The target is an HPF/RaiA family ribosome-associated protein from Microbulbifer.

Target sequence: MKIQVNTDRTIEGNESLEEHTREILERILKHFTEKITRMEVHLGEKRSADHGDIMETHCMLEVRVAGMQPVAVNDSATTLDQAVTGAARKMESMLESEFGRLGR

Starting nanobody, numbered sequentially like the target: QVQLQESGGGLVQAGGSLRLSCAASGISLSKYTLAWYRQTPGKQRERIAIINTKGEIEYVDSVKGRFTISRDDAKNTMYLQMNSLIPEDTAVYYCNLLRITFTSREEFWGRGTQVTVSS

Here is the predicted structure of the unmutated complex.
Amino acid sequence: MKIQVNTDRTIEGNESLEEHTREILERILKHFTEKITRMEVHLGEKRSADHGDIMETHCMLEVRVAGMQPVAVNDSATTLDQAVTGAARKMESMLESEFGRLGR
Amino acid sequence: QVQLQESGGGLVQAGGSLRLSCAASGISLSKYTLAWYRQTPGKQRERIAIINTKGEIEYVDSVKGRFTISRDDAKNTMYLQMNSLIPEDTAVYYCNLLRITFTSREEFWGRGTQVTVSS
């Protein structure tokens, strides 16, 4: 399973940030690692949906499984760890639902 | 106590230039991504320029080639050189400091300085 982490210029990428991101994704998505071929993570800032003058930390997570269209989720939060965790949990729920429908 | 003070704003004729400064006290700029925002009445603030701690710079298209952001960490000050000004550049300009780590977000704002470009 390949995990690529990309960051906006306002979020200075480094090995520690990438390692922490990978640890969260591997932990939360552990039940799908045999099926997932690739994850792409984009960390940045996004304008708050509730308070348009406020920027929030944002995570977009795209997952690829062989034989499926790529699946993407988004989450925003005050901190990167919260945004990554929220996106990972959304992806877990989406994959559980998708494999439940397909794996009859 | 952290304070950011913008200066250098004012009234200028179209085609003119201004240099904005943002002096920081109570905090060192060296650890922060620095940005300039501007806001016109009734609109959201727009981030128009950033410079991070590695010196990487980004501008929005509307100011690219006309504005130059810089930082002087030794003087604890950042700058915005504004050339070839047009009436659409009229706004309140704010300096912004941002530091995002995996577990925290620190952000500070200046009080703003008015720039008015007359035709």

All structures and binding outcomes here are computed predictions, not measurements.

## Mutant 1

Is the nanobody a worse binder with p.Thr53Val, p.Glu58Asp and p.Phe102His than its parent, the best design so far?

Result: Yes, it is predicted to bind far worse, with no reliable pose. In the parent's CDR2, Thr53 hydrogen-bonds to target Glu12 and Glu58 forms a salt bridge with target Arg9. In CDR3, Phe102 nestles against the target's helical residues His20, Thr21, Ile24, Leu80 and Asp81. Valine lacks the hydroxyl, aspartate is shorter and histidine is more polar, so any could contribute.

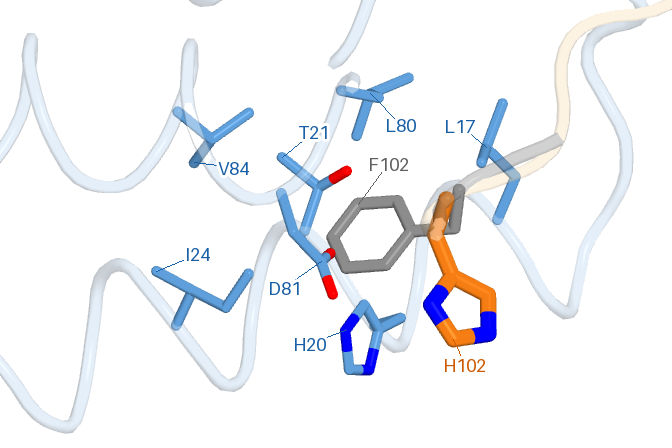
p.Phe102His beside target His20, Ile24 and Leu80, with the old side chain gray, the new one orange and target residues blue. Here and below, any dashes link polar atoms that lie close in one sampled model; the description keeps to bonds found in a majority of the models.

## Mutant 2

What do p.Thr33Val and p.Ile50Tyr do to binding?

Result: Predicted binding becomes stronger. In CDR1, Val33 keeps threonine's contact with target Thr10. In CDR2, Ile50 only grazes the target loop at Arg9 and Thr10, whereas Tyr50 lies against both. The broad ring may cover this loop well enough to offset the loss of binder Thr53's hydrogen bonds to target Glu12. Both mutations carry forward.

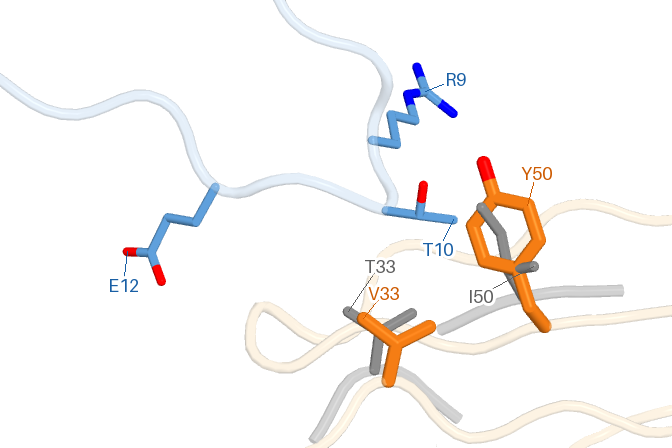
p.Thr33Val and p.Ile50Tyr with target Arg9, Thr10 and Glu12.

## Mutant 3

Do p.Thr101Val and p.Thr103Tyr, both in CDR3, reduce binding?

Result: No, they are predicted to increase it. Either residue at 101 just brushes target Leu80. Thr103 hardly reaches target Thr79 and Asp81, but Tyr103 rests on His20 and Asp81. That extends the aromatic patch beside binder Phe102, a plausible source of the gain, though the mutations are not separated. Both join the parent.

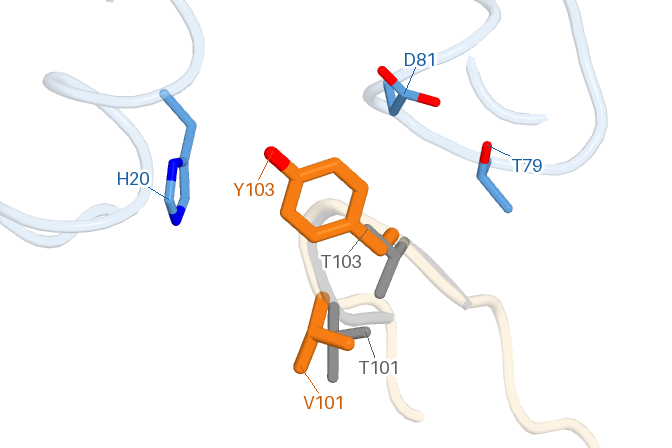
p.Thr103Tyr and p.Thr101Val with target His20, Thr79 and Asp81.

## Mutant 4

Is binding gained or reduced with p.Glu56Tyr and p.Phe102Arg?

Result: Sharply reduced in the prediction, which finds no dependable pose. The parent's Glu56, in CDR2, sits against target Arg9, and tyrosine removes its complementary charge. Arginine at 102 brings a charge to the oily surface of target Ile24 and Leu80, probably a poor match.

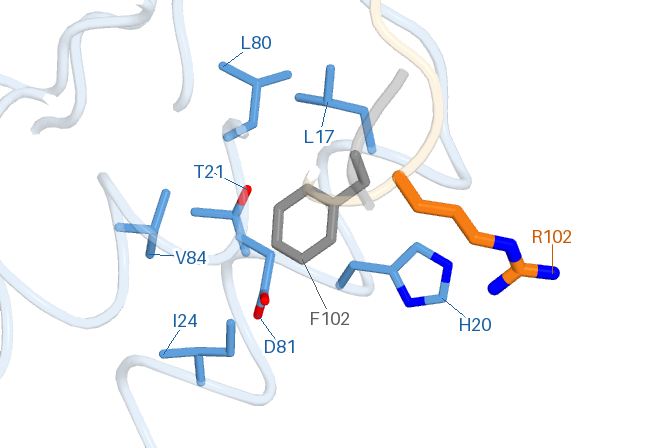
p.Phe102Arg, laid onto the parent's pose, near target His20, Ile24 and Leu80.

## Mutant 5

True or false: p.Thr53Glu, p.Ile57Glu and p.Phe102Met would impair recognition of the target?

Result: True, predicted recognition suffers badly. The two CDR2 positions lose their faint contacts with target Glu12 and Arg9. Met102 touches only target Leu17 and Leu80, without phenylalanine's backbone hydrogen bonds to Leu80 and Asp81. Being hydrophobic may not be enough here.

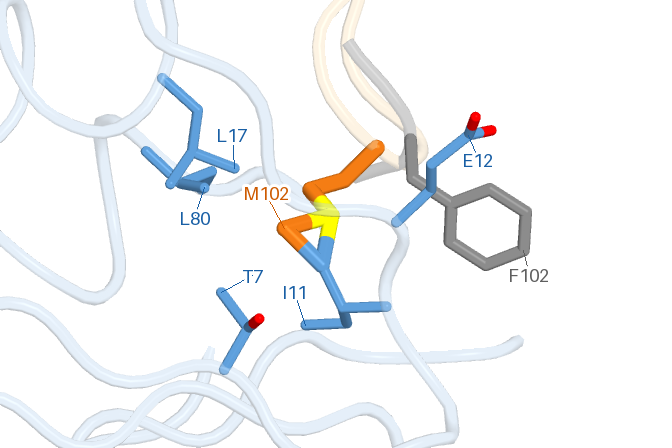
p.Phe102Met, with the parent laid onto the new pose, near target Ile11, Leu17 and Leu80.

## Mutant 6

Can I order p.Asn52Tyr, p.Ile57Gln and p.Arg105Lys without worrying about losing binding?

Result: No, expect a large drop. In CDR2, Tyr52 trades asparagine's hydrogen bond to the target Arg9 backbone for packing on Arg9 and Thr10. Gln57 makes no lasting contact, and binder Tyr50 loses Arg9, perhaps through crowding. In CDR3, Lys105 keeps arginine's hydrogen bond to the target Met55 backbone but not its salt bridge with target Glu45.

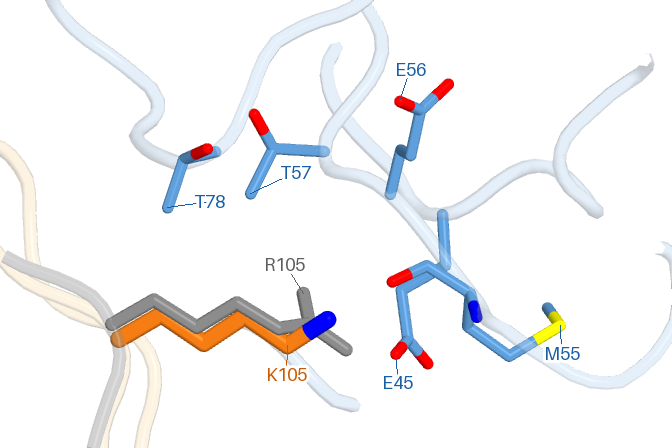
p.Arg105Lys with target Glu45 and Met55.

## Mutant 7

Does the nanobody bind worse than its parent after p.Val33Ala, p.Val101Thr and p.Ser104Phe?

Result: Yes, much worse by prediction. Ala33 loses target Thr10, presumably because it is too short. Positions 101 and 104 still only skim target Leu80 and Thr79. The binder's Tyr50 and Thr53 gain hydrogen bonds to the target's Arg9–Glu12 loop, so the contacts explain the drop only partly.

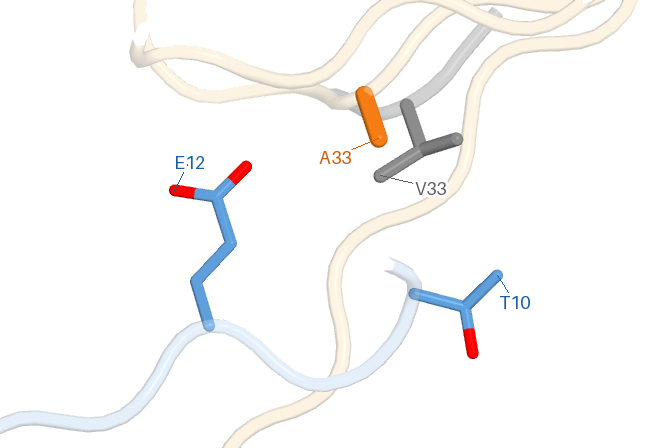
p.Val33Ala with target Thr10 and Glu12.

## Mutant 8

What consequence do p.Val33Asp, p.Ile100Thr and p.Phe102Gln have for binding?

Result: Modelled binding becomes far weaker, and no convincing pose emerges. The parent's Ile100, in CDR3, fits among target Ile11, Glu45, Thr57 and Leu80. Making it polar along with Val33 and Phe102 probably strips away too much hydrophobic contact.

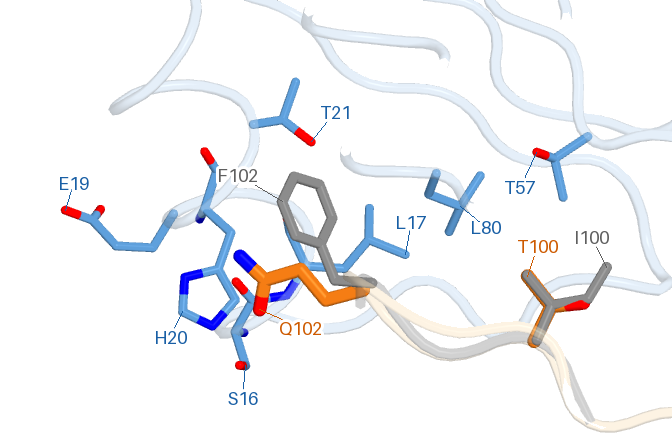
p.Phe102Gln and p.Ile100Thr, laid onto the parent's pose, near target His20, Thr57 and Leu80.

## Mutant 9

Do p.Leu29Ile, p.Leu34Val and p.Arg105Lys reduce binding?

Result: No, predicted binding increases. CDR1 positions 29 and 34 make no sustained target contact before or after. Lys105 again keeps the bond to the target Met55 backbone and gives up the salt bridge with target Glu45. The contacts don't explain the gain, but lysine alone seems unlikely to account for mutant 6. All three mutations carry forward.

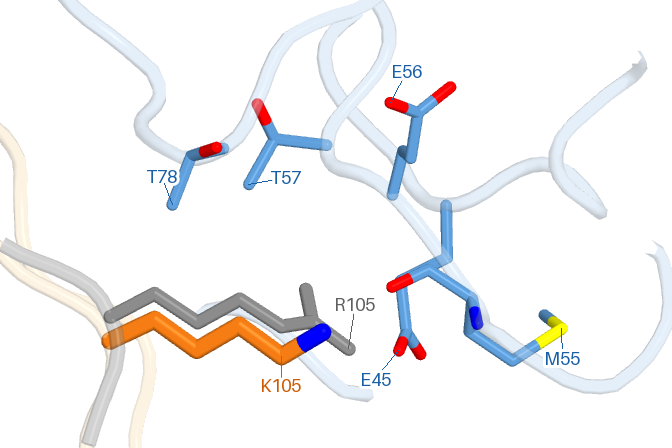
p.Arg105Lys with target Glu45, Met55 and Thr57.

## Mutant 10

Do p.Asn52Phe and p.Glu56Pro gain binding or reduce it?

Result: They greatly reduce predicted binding. Phe52 leans on target Arg9, but its side chain cannot make asparagine's hydrogen bond. Pro56 loses glutamate's contact with that arginine, and binder Val33 comes off target Thr10. As in mutant 6, a ring seems a poor substitute for the small polar residue at 52.

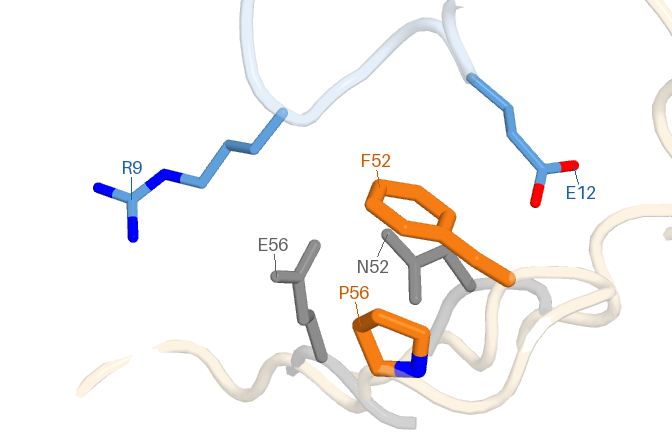
p.Asn52Phe and p.Glu56Pro with target Arg9 and Glu12.

## Mutant 11

Statement: p.Asn52Arg, p.Phe102Tyr and p.Tyr103Phe would impair recognition. True?

Result: True, the predicted loss is severe, with no trustworthy pose. Arginine at 52 places a positive charge where asparagine bonds to target Arg9. The CDR3 swaps add a hydroxyl at 102, near target Ile24 and Leu80, and remove one at 103, near His20 and Asp81. Their separate effects are unknown.

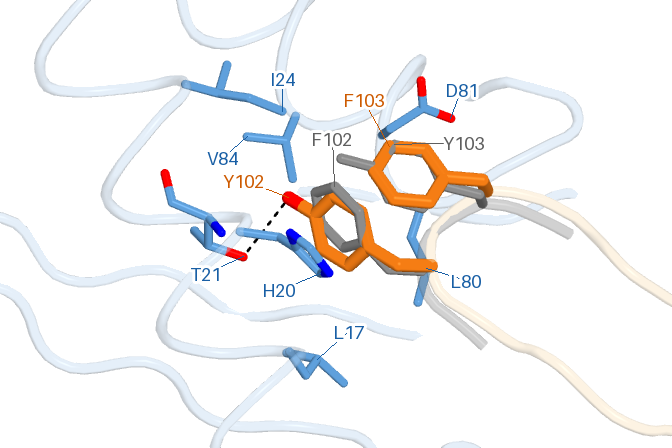
p.Phe102Tyr and p.Tyr103Phe with target His20, Ile24, Leu80 and Asp81.

## Mutant 12

Can I order p.Tyr50Trp and p.Tyr103Arg and count on keeping binding?

Result: No, binding is expected to fall steeply. The larger Trp50 keeps target Thr10 but loses Arg9. Arg103 still lies against target Asp81 and adds a salt bridge to it, yet loses His20. The new charge pair apparently cannot make up for what the two tyrosines provide.

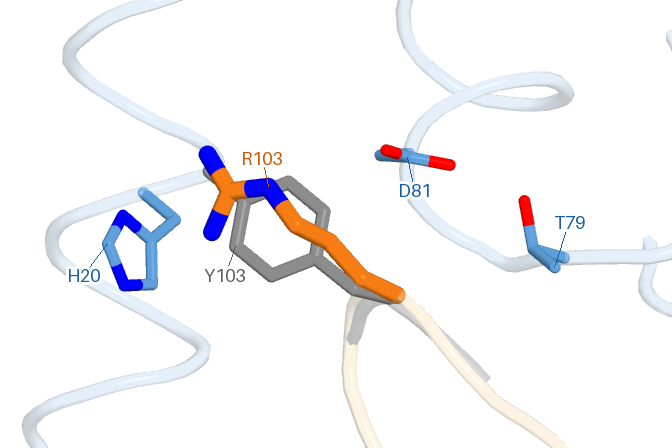
p.Tyr103Arg with target His20, Thr79 and Asp81.

## Mutant 13

Is the nanobody a worse binder with p.Val33Leu and p.Tyr103Arg?

Result: Yes, it is computed to be far worse. Leu33 only grazes target Arg9 and Thr10, where valine sits firmly on Thr10. Together with the alanine variant, this suggests that a compact, branched side chain fits best. Arg103 again trades target His20 for a salt bridge with Asp81, which may be worth little if exposed to water.

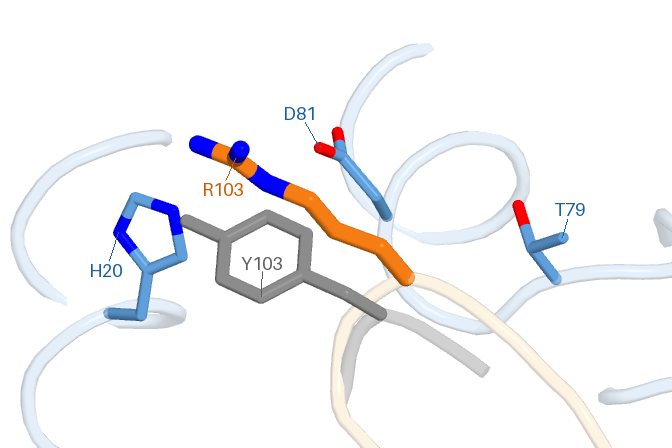
p.Tyr103Arg beside target His20 and Asp81.

## Mutant 14

How do p.Ile100Thr, p.Ser104His and p.Lys105Asp affect binding?

Result: Predicted binding becomes much weaker, and the pose is uncertain. Threonine offers less hydrophobic surface to target Ile11 and Leu80, while His104 replaces a serine that scarcely meets target Thr79. Aspartate cannot donate lysine's hydrogen bond to the target Met55 backbone, and may be repelled by target Glu45.

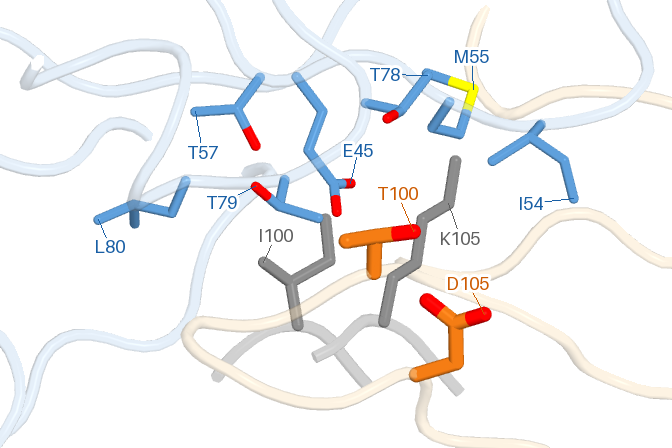
p.Ile100Thr and p.Lys105Asp with target Glu45, Met55, Thr57 and Leu80.

## Mutant 15

Do p.Phe102Ile and p.Ser104Ala reduce binding?

Result: Yes, predicted binding falls, though less steeply than in the other losses so far. Ala104, like serine, only brushes target Thr79. Ile102 contacts target Leu17 and His20 and keeps the backbone bond to Asp81, but no longer packs against Thr21, Ile24, Leu80 or Asp81. The backbone bond to Leu80 also goes. Isoleucine seems to fill only part of the ring's space.

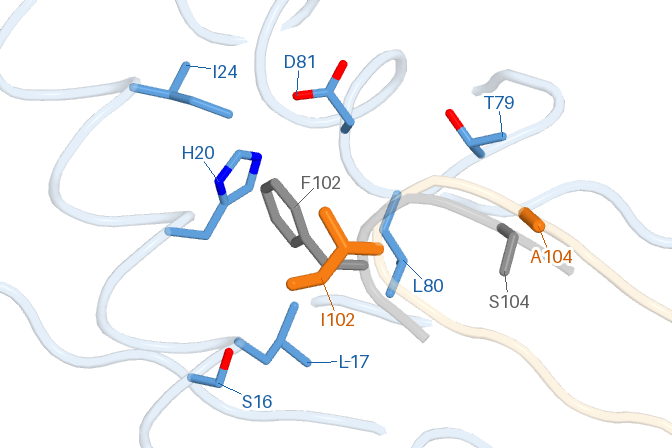
p.Phe102Ile and p.Ser104Ala with target Leu17, His20, Thr79 and Asp81.

## Mutant 16

Is binding gained or reduced with p.Ile57Thr and p.Tyr103Glu?

Result: Heavily reduced in the model, which settles on no clear pose. The parent's Ile57 makes only glancing contact with target Arg9, so position 103 is the likelier cause. Glutamate removes the ring from target His20 and puts a negative charge beside Asp81.

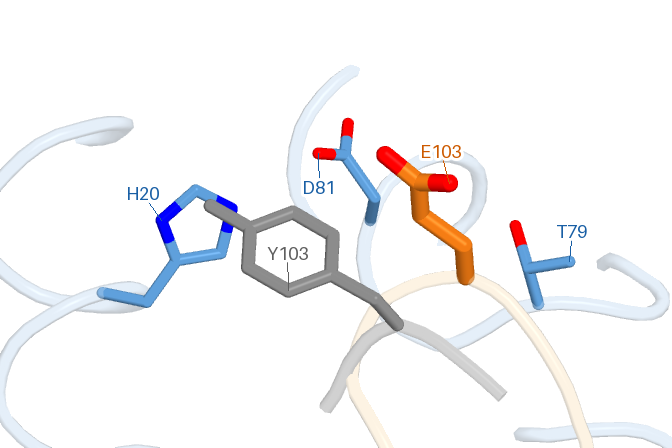
p.Tyr103Glu with target His20, Thr79 and Asp81.

## Mutant 17

Is it true that p.Asn52Trp, p.Tyr103Ser and p.Lys105His would impair recognition?

Result: True, predicted recognition is greatly impaired, leaving no credible pose. Tryptophan may be too bulky beside target Arg9, and serine too small to span target His20 and Asp81. Histidine may fall short of the target Met55 backbone that lysine reaches.

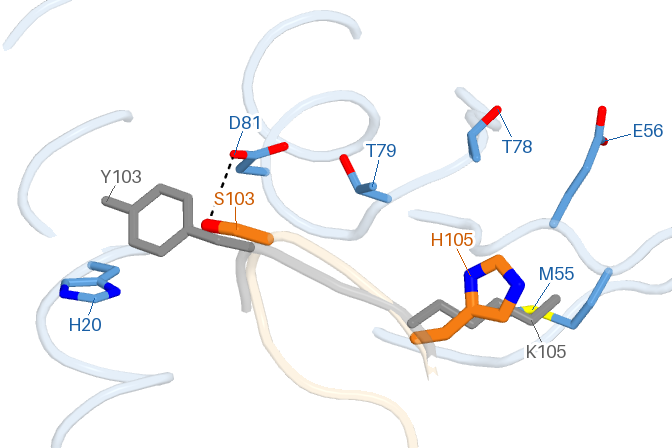
p.Lys105His and p.Tyr103Ser with target His20, Met55 and Asp81.

## Mutant 18

Can I order p.Tyr50Leu and p.Phe102Leu without risking binding?

Result: No, a large loss is expected. Leu50 keeps target Arg9 but loses Thr10, which binder Leu98 picks up. Leu102 preserves both backbone bonds and still touches target His20 and Asp81, but stops packing on Thr21, Ile24 and Leu80. Binder Tyr103 also slips off His20. Leucine seems to cover too little surface at these two aromatic positions.

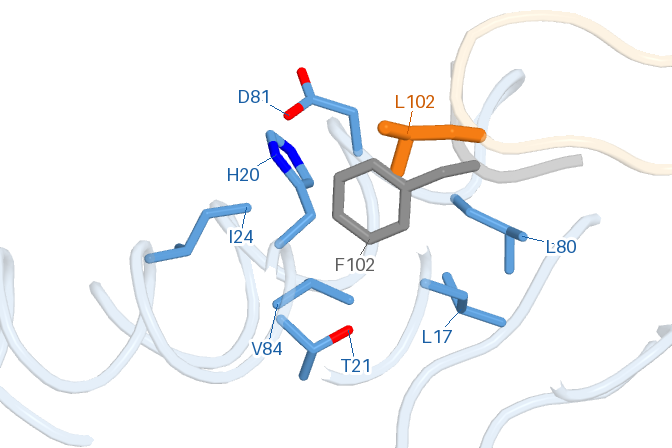
p.Phe102Leu with target His20, Thr21, Ile24, Leu80 and Asp81.

## Mutant 19

Does the nanobody bind worse than its parent with p.Asn52Tyr, p.Ile100Ser and p.Phe102Thr?

Result: Yes, it is predicted to bind far worse, without a well-defined pose. Tyrosine replaces the asparagine that bonds to target Arg9. Small polar residues replace both hydrophobic anchors around target Leu80, probably leaving that surface poorly covered.

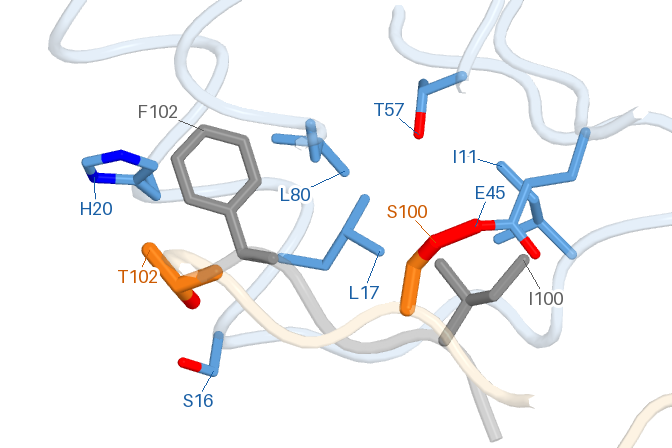
p.Phe102Thr and p.Ile100Ser with target Ile11, His20, Thr57 and Leu80.

## What this target wants

The best design is mutant 9, which carries p.Leu29Ile, p.Thr33Val, p.Leu34Val, p.Ile50Tyr, p.Thr101Val, p.Thr103Tyr and p.Arg105Lys. It is predicted to bind far better than the starting nanobody, and its interface is modelled with confidence.

Final sequence: QVQLQESGGGLVQAGGSLRLSCAASGISISKYVVAWYRQTPGKQRERIAYINTKGEIEYVDSVKGRFTISRDDAKNTMYLQMNSLIPEDTAVYYCNLLRIVFYSKEEFWGRGTQVTVSS

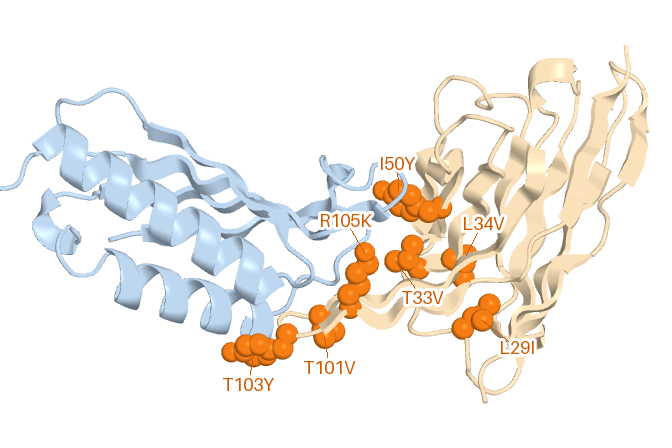
The final complex, with the target pale blue, the binder pale orange and the side chains that differ from the start as orange spheres.

Every mutant combines several changes, so preferences at single positions are inferences. In CDR3, the predictions favor hydrophobic Ile100 against target Ile11 and Leu80, Phe102 against the helices with its backbone bonded to Leu80 and Asp81, and Tyr103 across His20 and Asp81. Position 105 appears to suit a long, positive side chain that reaches the target Met55 backbone.

At the target's Arg9–Thr10 loop, the predictions favor compact Val33, aromatic Tyr50 and the small hydrogen-bonding Asn52, with Glu56 alongside. The binder's framework adds contacts that no mutant tests: its Gln44 meets target Gly52 and Asp53, its Arg45 backbone bonds to target Arg47, and its Arg47 pairs with target Glu45.

The predictions argue against replacing Phe102, even with another hydrophobic residue. They also disfavor polar residues at 100, bulky ones at 52, and charged or small ones at 103. Overall, they favor well-fitted rings and hydrophobic side chains, backed by hydrogen bonds to the target's backbone, over extra salt bridges.